# Mutating an antibody Fv against galactosyldiacylglycerol synthase

The target is galactosyldiacylglycerol synthase from the Terrabacteria group, possibly a single domain of it: MVQLFDAASGASLGSISEEQLQFMLDQLEEEAAGDQDYYVNRATLEYFAEQGADPALLELLRRALGEREEMDLRWSR

The starting heavy and light chains, each numbered sequentially, are: VH: QVQLQQPGTELVNPGASLKMSCKTSGYSFSFGMMHWVKQTPGQGLEWIGAINVFDGSTSYSQKFKGKATLTTDTSSSTAYMQLSSLTSEDSAVYYCARPFRGNKDYWGQGTSVTVSS VL: QIVLTQSPSSLAVSVGEKVTLSCKSSQSLYSSKLGQNLLAWYQQKSGRSPKLLLHWASTRQSGVPDRFTGSGSGTDFTLTISSVKAEDLAVYYCQQYLNKIYTFGGGTKLEIK

Folding the sequences together gives this model.
């Protein structure tokens, strides 16, 4: 399992699978690993939805984004 | 390893319907998009449509509305495309594909459909 | 519907030559919200399934040689092969994925003299 964090606050956003992480990285033009922040915004989440993202991943990211327009993500194993 | 398995060849009569399969393995079939692409011999690729494997929602090229119907069966990890009212113009190779932007894409080897004259 | 027009329809070049393939879109493929052009390039060798070379106009897939370079923005896109090899004999397609309705270009057939 992979742990997601809000990079700015350090808050845990929950756990995701390796498959869910790989889907997200593929859509963000990222290499398979890294310890850098990953920018997402509301348009990014809608793009994930159009590309068939796991609904559980979408729900987690939408909840984490809340009323904000954007956030930075970090993950760790 | 991820595989999209399609039947190699289908010979069908004019006017019939054909439901072809795309069986996935080595990959979770619980989410993602499955795309279908037509290629007539000596011609280019034509996008037919796509289906969201989780909720069954579809999008189609205008040319293929009423011709193609996309479905999935999650219990067998299989996507289906049905072609109706077959004519010789439907003779082509049909691919299923799960493109992932970024790291890699997955394509079936294609089903060669021949509508007998 | 977004129409992609590829040119030339075919060309023949010698090994080692530089090749430039054009893809023009009937409307902009740039997403200002994503900061990306939603265009892909595919290679298809005879008798095989298409293979994704580039996405987001210029980002190479893993394992794609760096002689393949994508450029352009908005409506005009280019695939460049800096030094053609014999194994590059194929048809090359551009494909747009803006919104939910995708389209392919008509393809460019690359032959090796």
């Amino acid at each position: 399992m992979v742990q997601l964090f809000d990079a700015a606050s350090g808050a845990s956003l929950g756990s995701i699978s390796e498959e869910q992480l790989q889907f997200m990285l593929d859509q963000l033009e990222e290499e398979a690993a890294g310890d850098q922040d990953y920018y997402v915004n509301r348009a990014t989440l809608e793009y994930f939805a159009e590309q068939g993202a796991d609904p559980a991943l979408l729900e987690l990211l939408r909840r984490a984004l809340g009323e904000r327009e954007e956030m930075d993500l970090r993950w760790s194993r | 390893q991820v595989q999209l398995q399609q039947p190699g060849t289908e010979l069908v009569n004019p006017g019939a319907s054909l439901k072809m399969s795309c069986k996935t393995s080595g990959y979770s079939f619980s989410f993602g998009m499955m795309h279908w692409v037509k290629q007539t011999p000596g011609q280019g690729l034509e996008w037919i449509g796509a289906i969201n494997v989780f909720d069954g929602s579809t999008s189609y090229s205008q040319k293929f509305k009423g011709k193609a119907t996309l479905t999935t069966d999650t219990s067998s990890s299989t996507a289906y495309m049905q072609l109706s009212s077959l004519t010789s113009e439907d003779s082509a190779v049909y691919y299923c594909a799960r493109p992932f932007r970024g790291n890699k894409d997955y394509w079936g080897q294609g089903t060669s459909v021949t509508v007998s004259s | 519907q977004i129409v992609l027009t590829q040119s030339p329809s075919s060309l023949a070049v010698s090994v080692g030559e530089k090749v430039t393939l054009s893809c023009k879109s009937s409307q902009s493929l740039y997403s200002s919200k994503l900061g990306q052009n939603l265009l892909a390039w595919y290679q298809q060798k005879s008798g095989r399934s298409p293979k994704l070379l580039l996405h987001w106009a210029s980002t190479r897939q893993s394992g794609v040689p760096d002689r393949f370079t994508g450029s352009g923005s908005g409506t005009d896109f280019t695939l460049t092969i800096s030094s053609v090899k014999a194994e590059d004999l194929a048809v090359y397609y551009c494909q747009q994925y803006l919104n939910k309705i995708y389209t392919f270009g008509g393809g460019t057939k690359l032959e090796i003299k």

All structures here are predicted, and the binding outcomes are computed from them rather than measured.

Round 1. The predicted binding verdict on light K33L is no real change. Lysine and leucine both rest against target A43 in CDR-L1, which suggests that this contact needs a few carbons more than it needs a charge. The starting design remains the current lead.

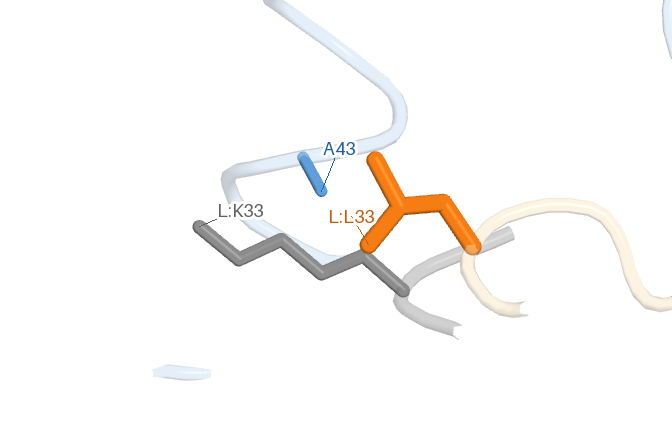
Light K33L beside target A43, with the old side chain gray, the new one orange and target residues blue. The close-ups each come from a single predicted structure, whose polar contacts are dashed; only those that persist from model to model count as bonds in the text.

Round 2. Benchmarked against the current lead, light L38P ranks higher for predicted binding. Neither residue makes a stable target contact from this CDR-L1 position, but light W56 now packs against target Y47. Proline restricts the backbone and may help position the neighboring loops, so the benefit is probably indirect. L38P is carried forward.

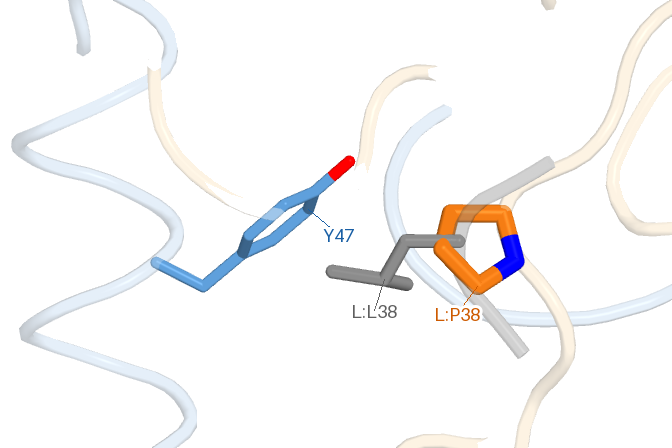
Light L38P, shown with target Y47.

Round 3. The binder receives heavy F100D + light Y97D, and predicted binding is severely impaired. The original aromatics, in CDR-H3 and CDR-L3, only graze target D26 and Y47 respectively, yet the variant cannot be placed reliably on the target. Two new carboxylates may be repelled by this acidic surface, or the rings may support the loops. Neither mutation can be blamed alone, and both are dropped.

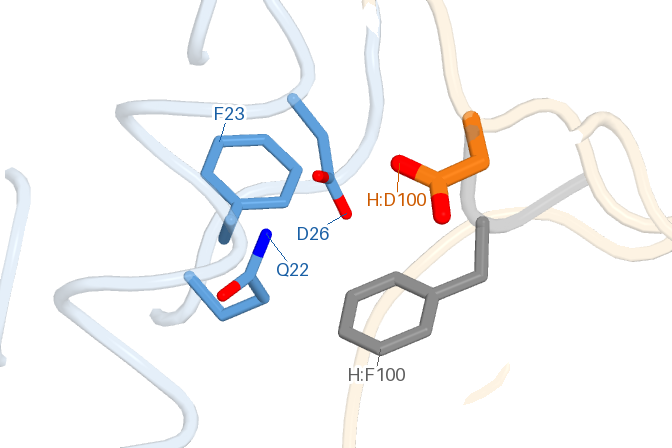
Heavy F100D, shown with target Q22, F23 and D26.

Round 4. For heavy F100I, predicted binding holds steady. Isoleucine packs against target D26, which phenylalanine only brushes, but the closer contact brings no clear benefit. The current lead keeps F100.

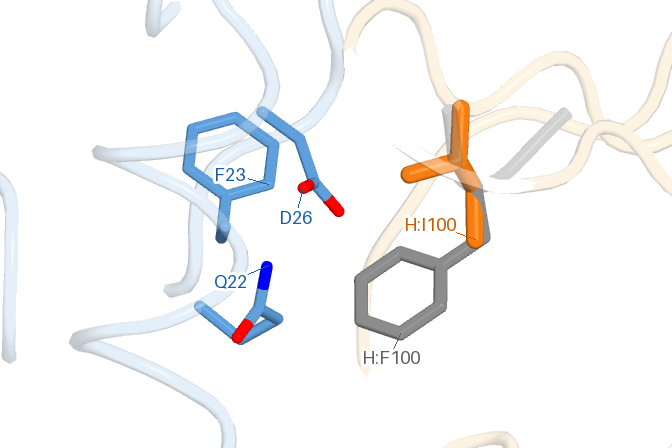
Heavy F100I, shown with target Q22, F23 and D26.

Round 5. Compared with the current lead, heavy F31D + R101Y ranks far lower for predicted binding. In the lead, F31 of CDR-H1 lies against target E19, F23, A53 and D54, while R101 of CDR-H3 lightly touches target D26, Y47 and Q51. The variant has no dependable pose. Replacing a well-packed ring with an acid beside two target acids is a plausible cause, although the pair is not separated. Both are discarded.

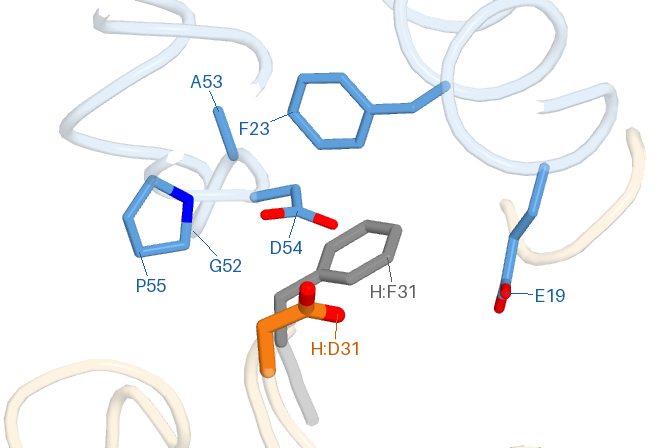
Heavy F31D, with the variant laid onto the earlier design's pose, near target E19, F23, A53 and D54.

Round 6. Introducing light L34M + Q36D has no net effect on predicted binding. The flexible methionine keeps leucine's contacts with target A43 and Y47 and also reaches T44, so either hydrophobic side chain seems to suit this helical patch. Light position 36 has no lasting contact before or after. Neither mutation is kept.

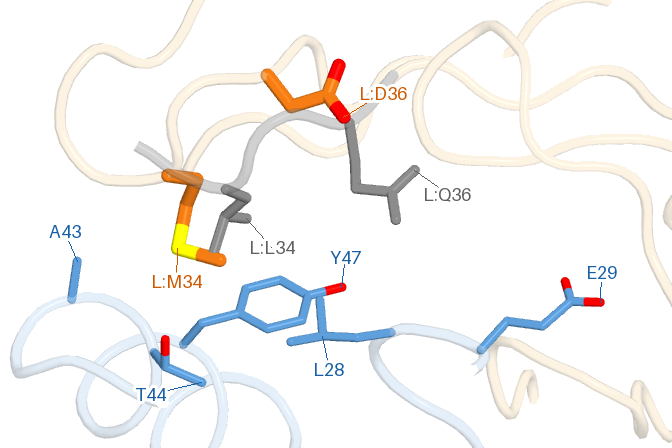
Light L34M + Q36D, shown with target L28, E29, A43, T44 and Y47.

Round 7. With heavy F54Y + light Q36K, the computed verdict is improved binding. In CDR-H2, tyrosine preserves phenylalanine's packing on target P55. In CDR-L1, lysine reaches target L28, where glutamine had no stable partner, and its positive charge may suit the acidic stretch from target E29 to E31. The credit cannot be divided, and both mutations join the current lead.

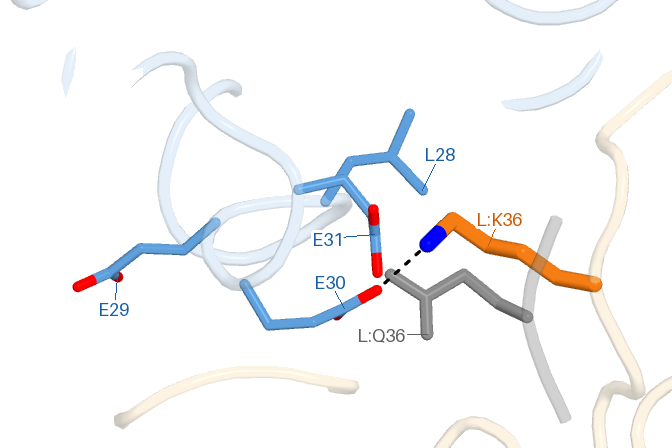
Light Q36K, shown with target L28, E29, E30 and E31.

Round 8. Set against the current lead, light Y102K ranks lower for predicted binding. The CDR-L3 tyrosine hydrogen-bonds to target Q51, whereas lysine finds no consistent partner. Light K36 also loses target L28, and a new hydrogen bond from light T59 to target E29 does not compensate. The rigid ring probably holds its hydroxyl where a flexible amine cannot settle. Y102 stays.

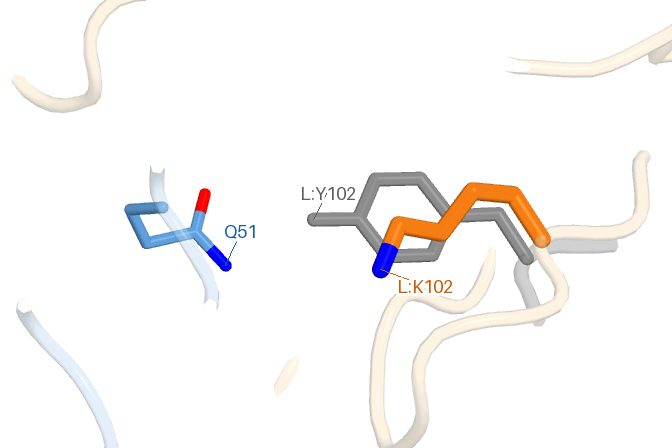
Light Y102K, shown with target Q51.

Round 9. Mutating the binder by heavy F100T leaves predicted binding about where it was. In this lead the phenylalanine packs against target D26, and the smaller threonine merely skims it. That packing appears to contribute little, and the current lead is unchanged.

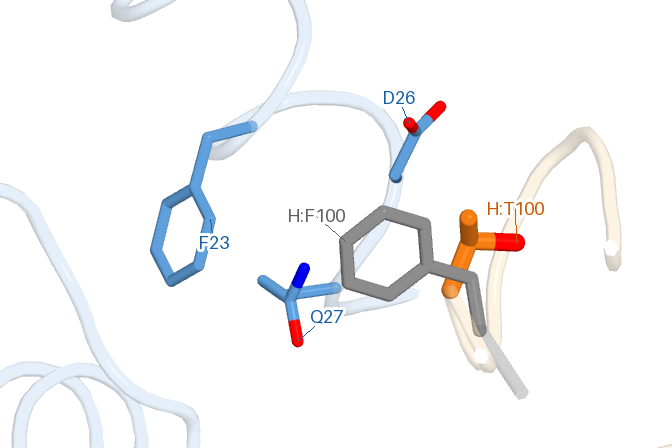
Heavy F100T, shown with target F23, D26 and Q27.

Round 10. The verdict on heavy Y27S is steady predicted binding. Serine gives up the tyrosine's marginal CDR-H1 contact with target E19. Elsewhere, light K36 gains a salt bridge to target E29 and heavy F100 loses its packing on target D26. These shifts may cancel or simply be minor. Y27S is not adopted.

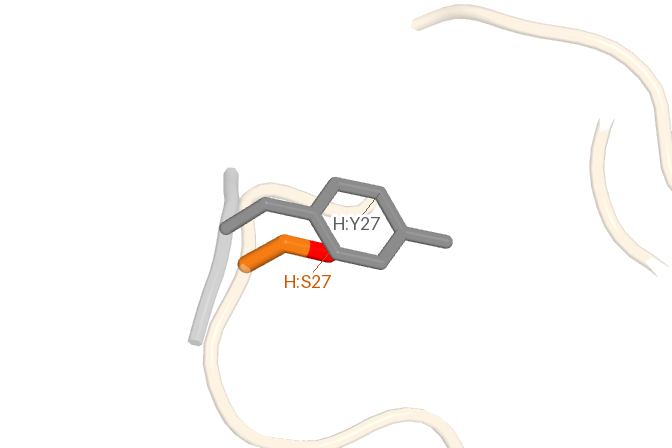
Heavy Y27S, with no target residue close enough to be drawn.

Round 11. Relative to the current lead, heavy S28N + F31R ranks far lower for predicted binding. The lead has a backbone hydrogen bond between heavy S28 and target E19, and its F31 covers target E19, F23, A53 and D54. No trustworthy pose emerges for the variant. Both charged replacements of F31 have now accompanied a large loss, which points to a need for nonpolar packing, though each came with a second mutation. The pair is rejected.

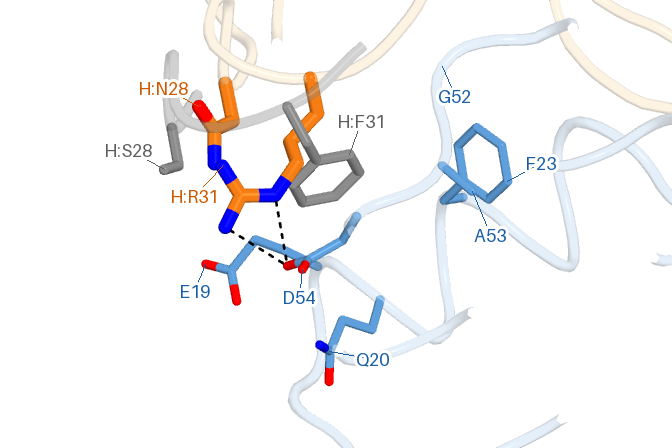
Heavy S28N + F31R, shown with target E19, F23, A53 and D54.

Round 12. The binder takes heavy F100V, with no net effect on predicted binding. Valine still packs on target D26. Light K33 and K36 lose their packing on target A43 and L28, and light W56 loses a hydrogen bond to the backbone of target Q27, all without an evident penalty. Heavy position 100 thus tolerates isoleucine, threonine and valine, but none displaces phenylalanine.

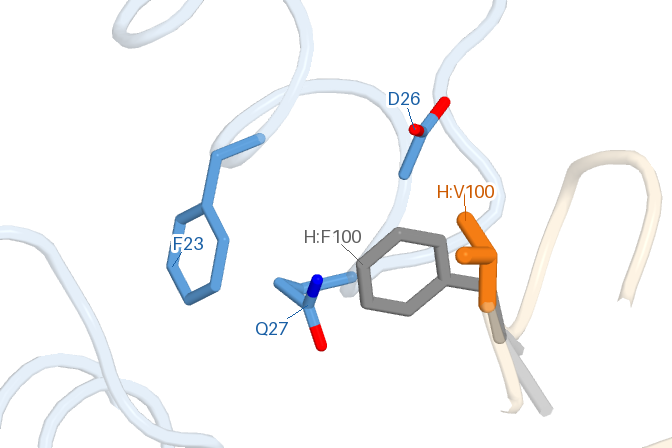
Heavy F100V, shown with target F23, D26 and Q27.

Round 13. For light Y97I, predicted binding worsens. The tyrosine's faint contact with target Y47 disappears, as does light K36's packing on target L28. However, heavy S28 gains a hydrogen bond to target E19, and the backbones of heavy G102 and N103 bond to target D26. The contacts do not readily explain the decline; the ring may help shape the binding site. Y97 is retained.

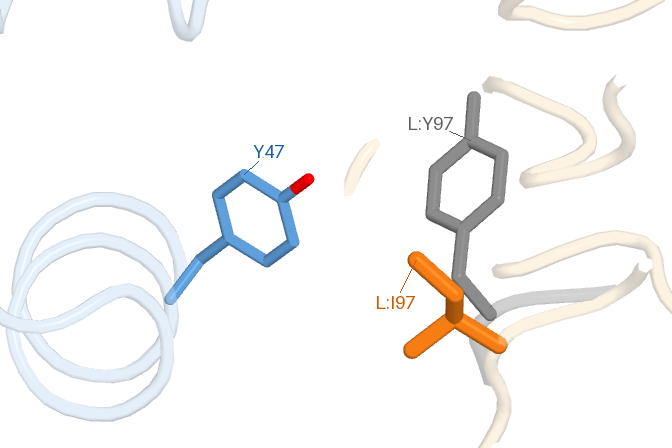
Light Y97I, shown with target Y47.

Round 14. Benchmarked against the current lead, heavy F31L + K104R ranks lower for predicted binding. Leucine keeps target E19 and F23 but misses A53 and D54. In CDR-H3, arginine packs and forms a salt bridge with target D26, where lysine only grazed Q22 and D26. Heavy S28 gains packing on target E19, light K36 trades target L28 for a salt bridge to E29, and light W56 loses target Q27 and L28. The lost aromatic contacts may outweigh the new charge pairs, though neither mutation is isolated. Both are dropped.

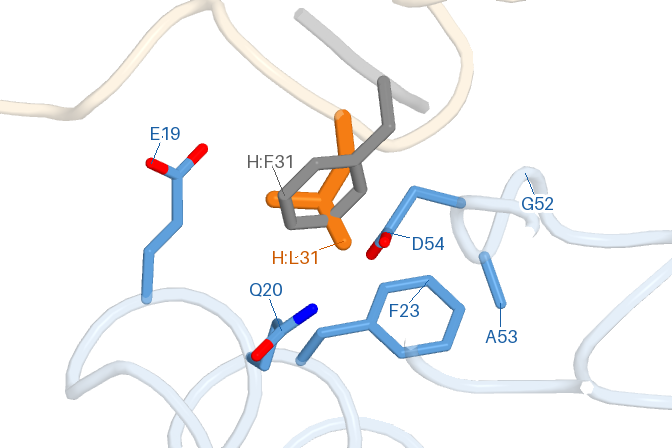
Heavy F31L, shown with target E19, F23, A53 and D54.

Round 15. The binder is changed by heavy N52K, and predicted binding is impaired. The CDR-H2 asparagine only just reaches target G52, while lysine packs on target E50 and G52 and hydrogen-bonds to the backbone of A49. These added contacts do not account for the loss. Confining a long, charged side chain may cost more than it returns, and N52 stays.

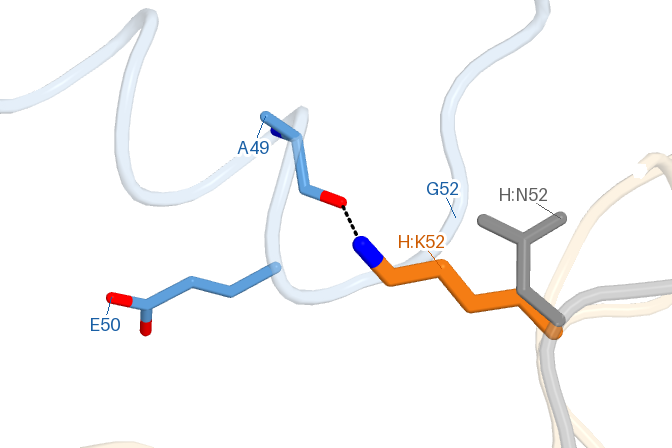
Heavy N52K, shown with target A49, E50 and G52.

Round 16. With heavy R101Y + N103F, predicted binding improves. Heavy N103 only brushes target D26 and E29, whereas phenylalanine packs on target L25, E30 and E31 and makes a backbone hydrogen bond to D26. Heavy G102 also bonds to D26 through its backbone, while heavy F100 loses its packing there. Y101 keeps only the D26 part of arginine's light contact with target D26, Q27 and Y47. The new phenylalanine is the likelier contributor, though it is not tested alone. R101Y is evidently tolerable here, which adds to the suspicion on F31D in round 5. Both mutations are carried forward.

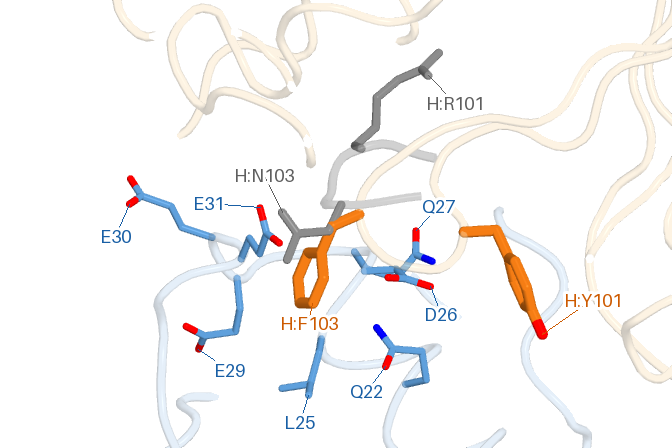
Heavy R101Y + N103F, shown with target L25, D26, Q27, E29, E30 and E31.

Round 17. Compared with the current lead, heavy G102L ranks higher for predicted binding. Leucine retains glycine's backbone hydrogen bond to target D26 and adds packing on target Q22, while heavy F103 extends its contacts to target E29. The new side chain probably fills space along the target helix and may steady CDR-H3. G102L is kept.

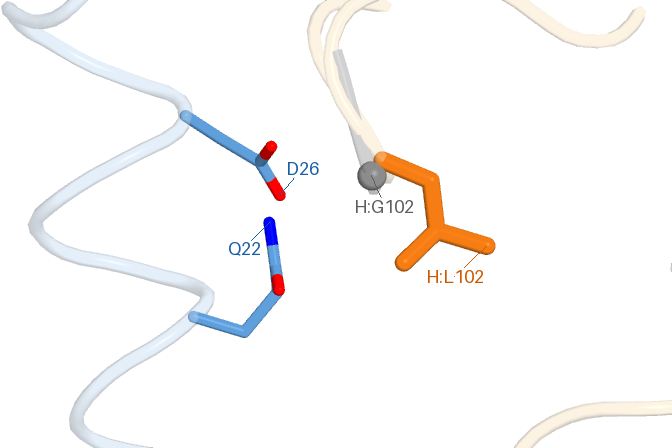
Heavy G102L, shown with target Q22 and D26.

The best design overall combines heavy F54Y + R101Y + G102L + N103F with light Q36K + L38P. Its predicted binding is far better than that of the starting design, and its interface is modelled with confidence.

Its sequences are: VH: QVQLQQPGTELVNPGASLKMSCKTSGYSFSFGMMHWVKQTPGQGLEWIGAINVYDGSTSYSQKFKGKATLTTDTSSSTAYMQLSSLTSEDSAVYYCARPFYLFKDYWGQGTSVTVSS VL: QIVLTQSPSSLAVSVGEKVTLSCKSSQSLYSSKLGKNPLAWYQQKSGRSPKLLLHWASTRQSGVPDRFTGSGSGTDFTLTISSVKAEDLAVYYCQQYLNKIYTFGGGTKLEIK

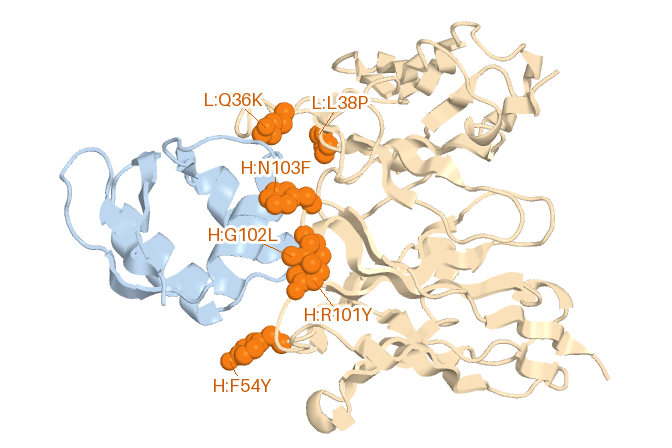
The whole final complex, with the target pale blue, the binder pale orange and the side chains that differ from the start as orange spheres.

The predictions favor aromatic and hydrophobic packing supported by well-placed hydrogen bonds, even though this target is acidic. On the heavy chain, they favor phenylalanine at 31, spanning target E19, F23, A53 and D54. Beside it, G32 bonds backbone to backbone with target G52, M33 packs on target Q51 and G52, and an aromatic at 54 covers target P55. In CDR-H3, they favor leucine at 102 against target Q22 and phenylalanine at 103 against target L25 and E29 to E31, with both backbones bonding to target D26.

On the light chain, the favored arrangement has a hydrophobic residue at 34 on target A43 and Y47, lysine at 36 near target L28 and proline at 38. W56 packs on target L28 and Y47, Y102 hydrogen-bonds to target Q51, and Y97 is worth keeping despite its slight contact. Light 33 and heavy 27 and 100 accept some substitution with no predicted gain.

The predictions argue against replacing heavy F31 or light Y97 and Y102, against lysine at heavy 52, and more tentatively against new acids facing target carboxylates. An extra salt bridge or hydrogen bond does not by itself promise better predicted binding, especially when aromatic packing is lost along the way.